# Designing a minibinder against an acylphosphatase

The target is an acylphosphatase from unclassified Elusimicrobiota.

Target sequence: MRLSFRISGRVQGVGYRWFVKEAAAKHAVAGWVRNALDGAVEGEAQGGVPALDSFLKEIKSGHPWAEVQEAETQEMLDSQTAEKDFHIKPTA

Starting binder: QFTLESLRRMQESFRRLIREWRADAARESDPDAARETGRDLLAYILSQIAFMAESLRRQRREQQ

A model of the two together, with the target as the first chain:
Amino acid sequence: MRLSFRISGRVQGVGYRWFVKEAAAKHAVAGWVRNALDGAVEGEAQGGVPALDSFLKEIKSGHPWAEVQEAETQEMLDSQTAEKDFHIKPTA
Amino acid sequence: QFTLESLRRMQESFRRLIREWRADAARESDPDAARETGRDLLAYILSQIAFMAESLRRQRREQQ
Repeated sequence: MRLSFRISGRVQGVGYRWFVKEAAAKHAVAGWVRNALDGAVEGEAQGGVPALDSFLKEIKSGHPWAEVQEAETQEMLDSQTAEKDFHIKPTA
Repeated sequence: QFTLESLRRMQESFRRLIREWRADAARESDPDAARETGRDLLAYILSQIAFMAESLRRQRREQQ
């Protein structure tokens, strides 16, 4: 399963992307994360449904300095991407 | 919950992340981008240490 996610709130400048990358490694989730120019953090995550559920739960509430106000997810249909790790992409 | 095991895991995690950042920075052609992600890694590390310190302070209050 592959999801797109977008996290709004006070989530930039506090180490949130590295927190997300560590959470992905912990739950065996592949994909990517980046800062968006509008202040949100966005990315894509791929893994088994239980792994993705655990990953999303952790990133919504697990960072002590982040203030997550909204978390949007959407299933990506017909995805062919087969990343083997999780990486931080440049701000866009 | 603070434990010696959780501290050891945290230390290993920080070492791994620093190695990953150094490798990424060596491949990065824009030095400002490498510095930006390095500052973000520092903020992450500090947030985890602060969280652990707060957990320890709470445990001390509960032992009074």

All structures and outcomes here are a model's predictions and have not been checked by experiment.

## Binder helix 2, along the target's Trp65 and Trp18

What happens when the binder takes S47W+Q48Y?

Result: The modelled interaction gets weaker. The binder's Ser47 rests against the target's Trp65, and Trp47 spreads further, to Phe19, His63 and Pro64. But Tyr48 finds no lasting partner where Gln48 grazed Phe19 and Pro64, and the binder's Leu46 loses Trp65. The big rings may crowd the helix, though the swaps cannot be judged separately.

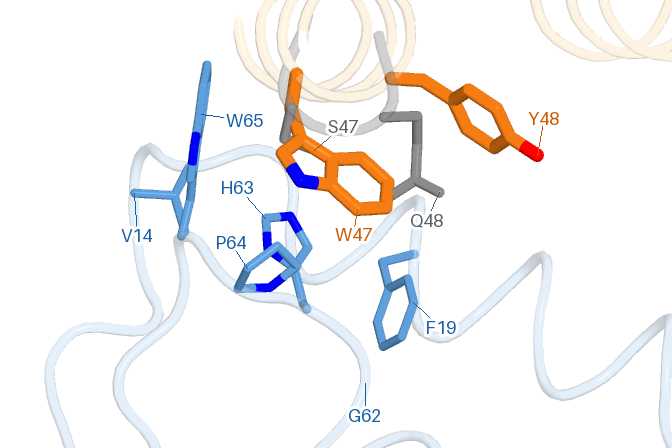
S47W+Q48Y near the target's Phe19, His63, Pro64 and Trp65, with old side chains in gray, new ones in orange and target residues in blue. Only one of the repeated predictions is pictured each time, with dashes for its possible hydrogen bonds; the text follows the consensus of the predictions, so the two can differ.

How does S47P fare?

Result: This swap is expected to hurt. Pro47 still touches the target's Trp65, but the binder's Leu46 comes away from that ring and Phe51 leaves the target's Pro64. Proline cannot donate a backbone hydrogen bond, so it probably distorts helix 2.

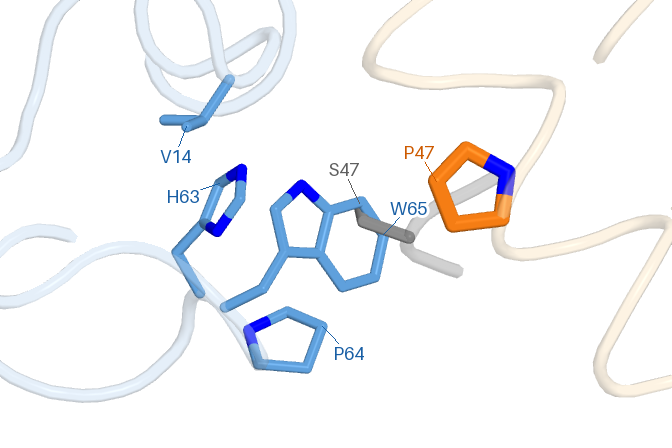
S47P beside the target's Val14, His63, Pro64 and Trp65.

What does an aromatic ring do at position 41, with L41F?

Result: The design is inferior by the score. Phe41 lies against the target's Trp18, as Leu41 did, but the backbone hydrogen bond between the binder's Thr37 and Trp18 disappears. New contacts form elsewhere, from the binder's Asp24 to the target's Lys21 and from Glu36 to Arg17 and Thr91. The stiffer, larger side chain may shift how Trp18 is seated.

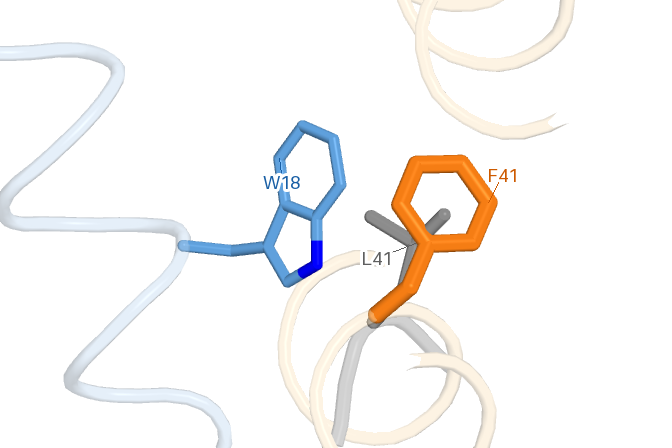
L41F next to the target's Trp18.

## Both helices, near the target's Lys21, Glu22 and Phe19

Where does E20R+A50V take the design?

Result: The pair is expected to reduce affinity. The binder's Glu20 forms a salt bridge with the target's Lys21. Arg20 pairs with Glu22 instead, which leaves its positive charge close to that of Lys21. Val50 keeps Ala50's contact with the target's Trp65, and the binder's Glu36 and Asp40 add contacts. Repulsion is a plausible cost, but valine, a poorer helix former than alanine, could also contribute.

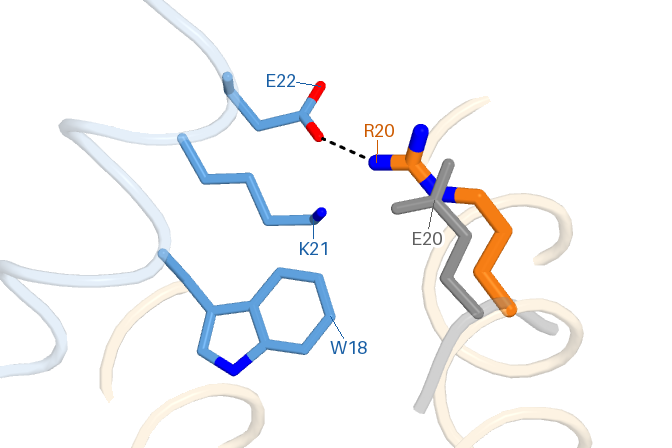
E20R among the target's Trp18, Lys21 and Glu22.

What is the effect of R9E+A53L?

Result: The score is essentially unchanged. Neither binder position holds a consistent contact with the target before or after, which may be why a charge reversal and a larger hydrophobic group go unnoticed. The starting design remains the running best.

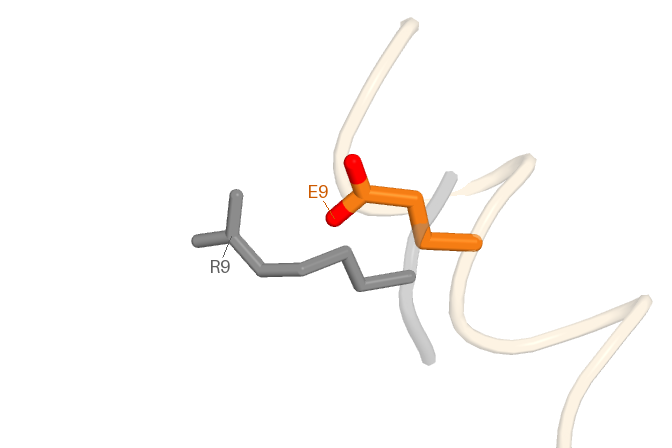
R9E, with no target residue near enough to draw.

How does the binder respond to Q48R?

Result: It is less likely to bind, by the model. Arg48 gives up Gln48's faint touch on the target's Phe19 and Pro64. The binder's Glu36 gains a hydrogen bond to the target's Thr91, while Leu46 loses Trp65. That loss also accompanied Tyr48, so position 48 may influence how this stretch of helix settles.

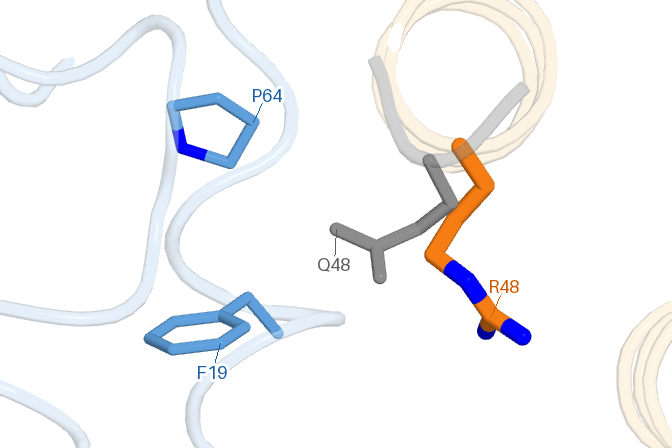
Q48R near the target's Phe19 and Pro64.

What comes of L17P+L41A?

Result: The modelled interaction gets much weaker, and the model cannot place the binder reliably. Both leucines, one from each helix, had pressed against the target's Trp18. Proline probably disrupts helix 1, while alanine offers the ring far less surface. Either could be responsible.

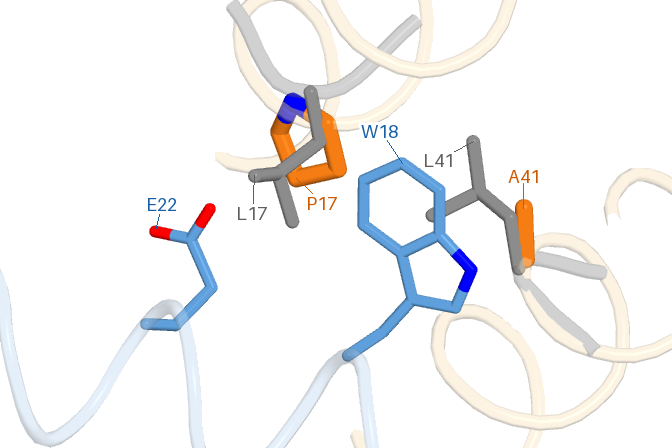
L17P+L41A, shown with the target's Trp18 and Glu22.

## Around the target's His87 and Val14

What does E20Y do?

Result: The swap is expected to enhance affinity, and this design becomes the running best. Glu20's salt bridge with the target's Lys21 is gone. In its place, Tyr20 nestles against the target's Trp18, Lys21 and His87 and forms a hydrogen bond with the backbone of Ile88. The binder's Leu17 also reaches Lys21, and Asp40 gains a hydrogen bond to the backbone of the target's Val14.

Tyrosine seems suited to this spot because its ring can cover hydrophobic surface, including the stem of a lysine, while its hydroxyl reaches a polar partner. An exposed salt bridge, competing with water, may be worth less.

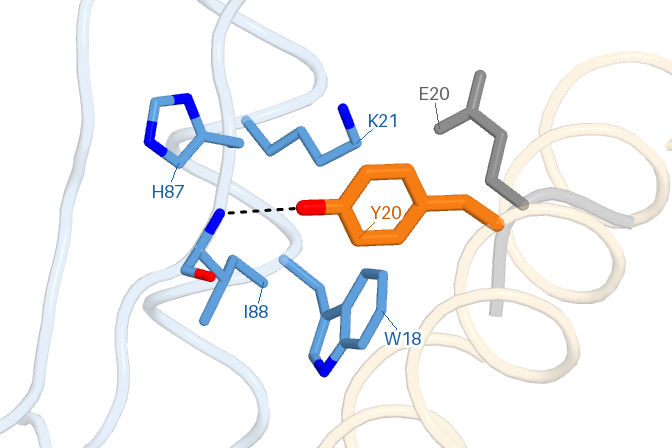
E20Y among the target's Trp18, Lys21, His87 and Ile88.

With Tyr20 in place, how does A43L+S47M compare?

Result: It is inferior to the running best by the score. Leu43 adds the target's Gly13 to Ala43's contact with Val14, and Met47 adds His63 and Pro64 to Ser47's contact with Trp65. Yet the binder's Leu17 loses the target's Lys21, Tyr20 loses His87, and Asp40 loses its bond to Val14. Extra bulk on this face may lever the binder out of position, so more local contact need not mean a better fit.

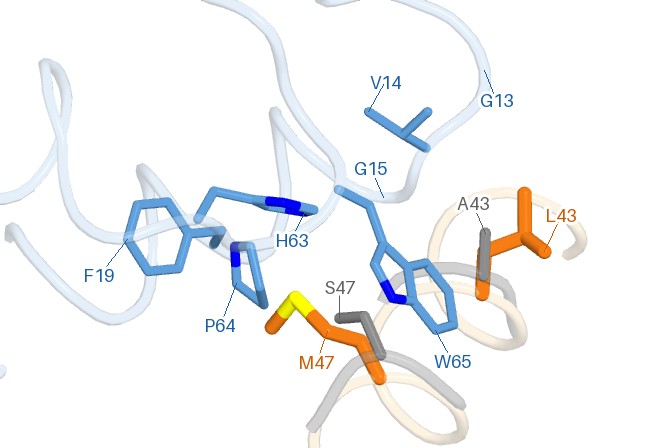
A43L+S47M near the target's Gly13, Val14, His63, Pro64 and Trp65.

What about I45Y?

Result: This swap is expected to hurt badly. Neither Ile45 nor Tyr45 keeps a contact with the target, but the binder's Tyr20 and Asp40 lose their hydrogen bonds to the backbones of Ile88 and Val14, and Leu17 slips off the target's Lys21. The effect looks indirect, perhaps through the way the binder's helices fit together.

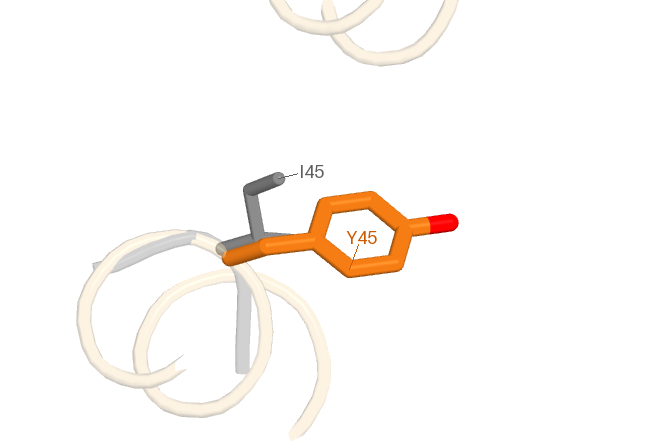
I45Y, with no target residue within drawing range.

How does D24A affect the design?

Result: It is superior by the score and takes over as the running best, carrying Tyr20 with it. The contacts do not explain this: neither Asp24 nor Ala24 steadily engages the target, and the binder's Tyr20 even loses its packing with the target's His87. Alanine favors helices more than aspartate does, so a steadier helix 1 is one possibility.

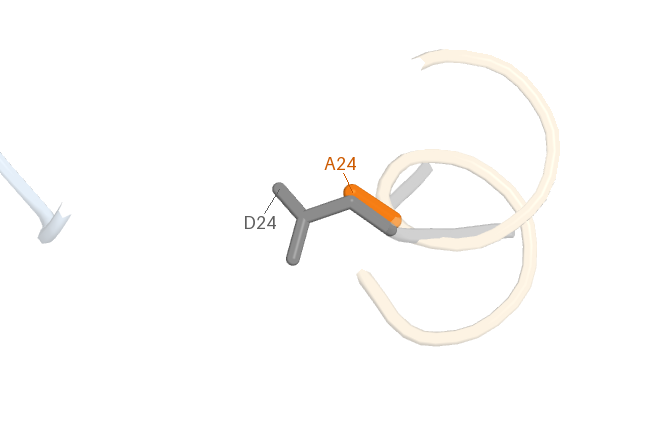
D24A, with no target residue close enough to show.

## The target's Trp18 and its flanks

What follows from L17Y+L41T?

Result: The binder is far less likely to bind, by the model, which finds no dependable arrangement for the complex. In the running best, the binder's Leu17 touches the target's Trp18, Lys21 and Glu22, while Leu41 also meets Trp18. Tyrosine may be too bulky for the first site, and threonine too short and polar for the second, but their effects are not separated.

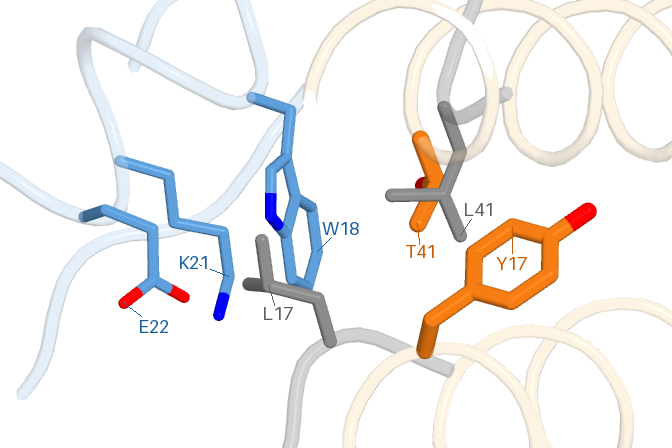
L17Y+L41T around the target's Trp18, Lys21 and Glu22.

What happens with Q48R+F51A?

Result: The modelled interaction gets stronger, and both swaps join the running best. Ala51 gives up Phe51's contact with the target's Pro64, and Arg48 has no regular partner where Gln48 brushed Phe19 and Pro64. The gains appear elsewhere: the binder's Tyr20 forms a hydrogen bond with the target's His87, and Thr37 packs against Trp18, although Leu17 loses Lys21.

Removing the phenyl ring may let the binder settle differently. Q48R alone was unfavorable, but that was in the starting design, and F51A is never tried by itself, so the credit belongs to the pair.

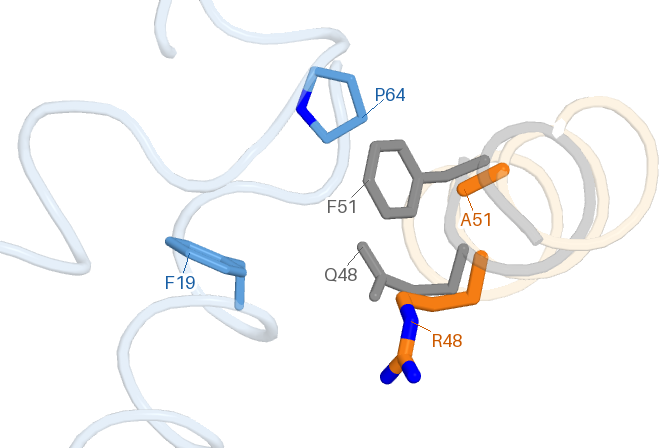
Q48R+F51A near the target's Phe19 and Pro64.

How does D40W+L41D turn out?

Result: It is expected to reduce affinity sharply, and the binder's placement becomes uncertain. The binder's Asp40 had formed hydrogen bonds with the backbone of the target's Val14 and Gly15 and a salt bridge with Arg17, while lying against Gly15, Arg17 and Trp18. Tryptophan cannot reproduce that carboxylate chemistry. Asp41, meanwhile, puts a charge where leucine covered the target's Trp18. Both swaps could be costly.

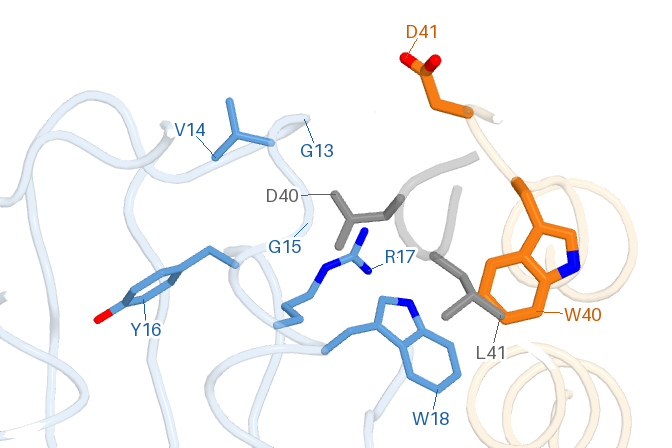
D40W+L41D, laid onto the earlier design's pose, with target residues Gly13 through Trp18.

What does the model make of R16K+D40P?

Result: The design is far inferior by the score, with no trustworthy binding geometry. The binder's Arg16 had a salt bridge with the target's Glu22, and lysine at least retains the charge. Pro40 removes the carboxylate that held the target's Val14, Gly15 and Arg17, and may bend helix 2 as well.

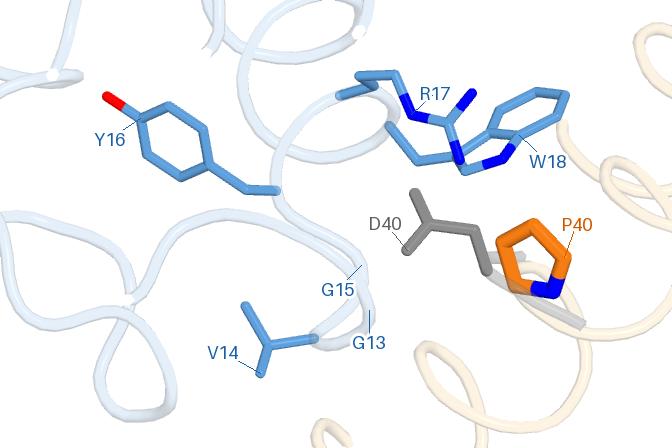
D40P, laid onto the earlier design's pose, beside target residues Gly13 through Trp18.

And R16K on its own?

Result: Predicted affinity stays about level, and the running best is kept. Lys16 does not maintain Arg16's salt bridge with the target's Glu22, so that bridge appears dispensable. This points to D40P as the main cause of the previous design's decline.

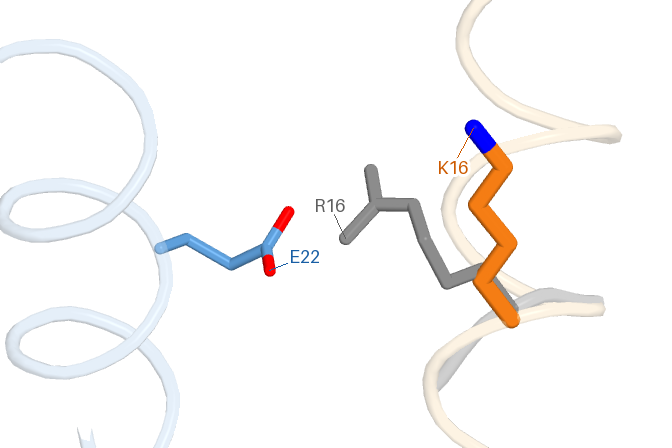
R16K beside the target's Glu22.

## The whole interface

The best design overall carries E20Y+D24A+Q48R+F51A. It is far superior to the start by the score, and the model is confident in its interface.

Final binder: QFTLESLRRMQESFRRLIRYWRAAAARESDPDAARETGRDLLAYILSRIAAMAESLRRQRREQQ

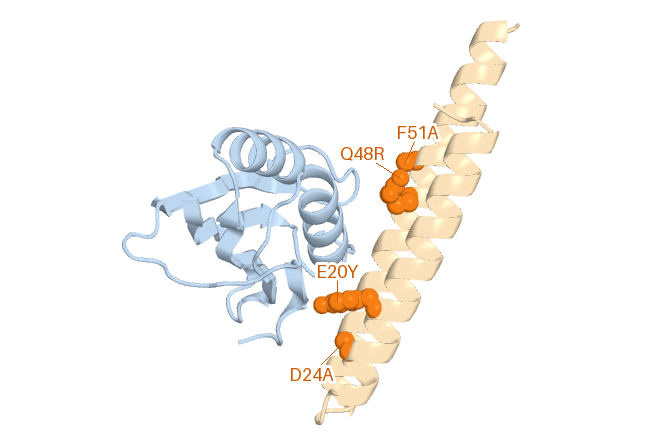
The final complex, with the target in pale blue, the binder in pale orange and the side chains that differ from the start as orange spheres.

The predictions favor a binder that surrounds the target's Trp18, here using Leu17, Tyr20, Trp21, Thr37, Asp40, Leu41 and Tyr44. Leucine is preferred at binder positions 17 and 41 over the alternatives tried, although only L41F was tested alone. Position 20 favors tyrosine, with its ring against the target's Trp18 and Lys21 and hydrogen bonds to His87 and Ile88. Position 40 favors aspartate, whose small, negative side chain meets both the target's Val14–Gly15 backbone and Arg17.

Further along helix 2, the model prefers the small Ala43 against the target's Val14, and Ser47 with Leu46 against Trp65. Away from direct contact, it favors keeping the binder's Ile45, placing alanine at 24, and combining Arg48 with Ala51. The predictions argue against proline within the helices, extra bulk at 41, 43 and 47, and probably a positive charge beside the target's Lys21.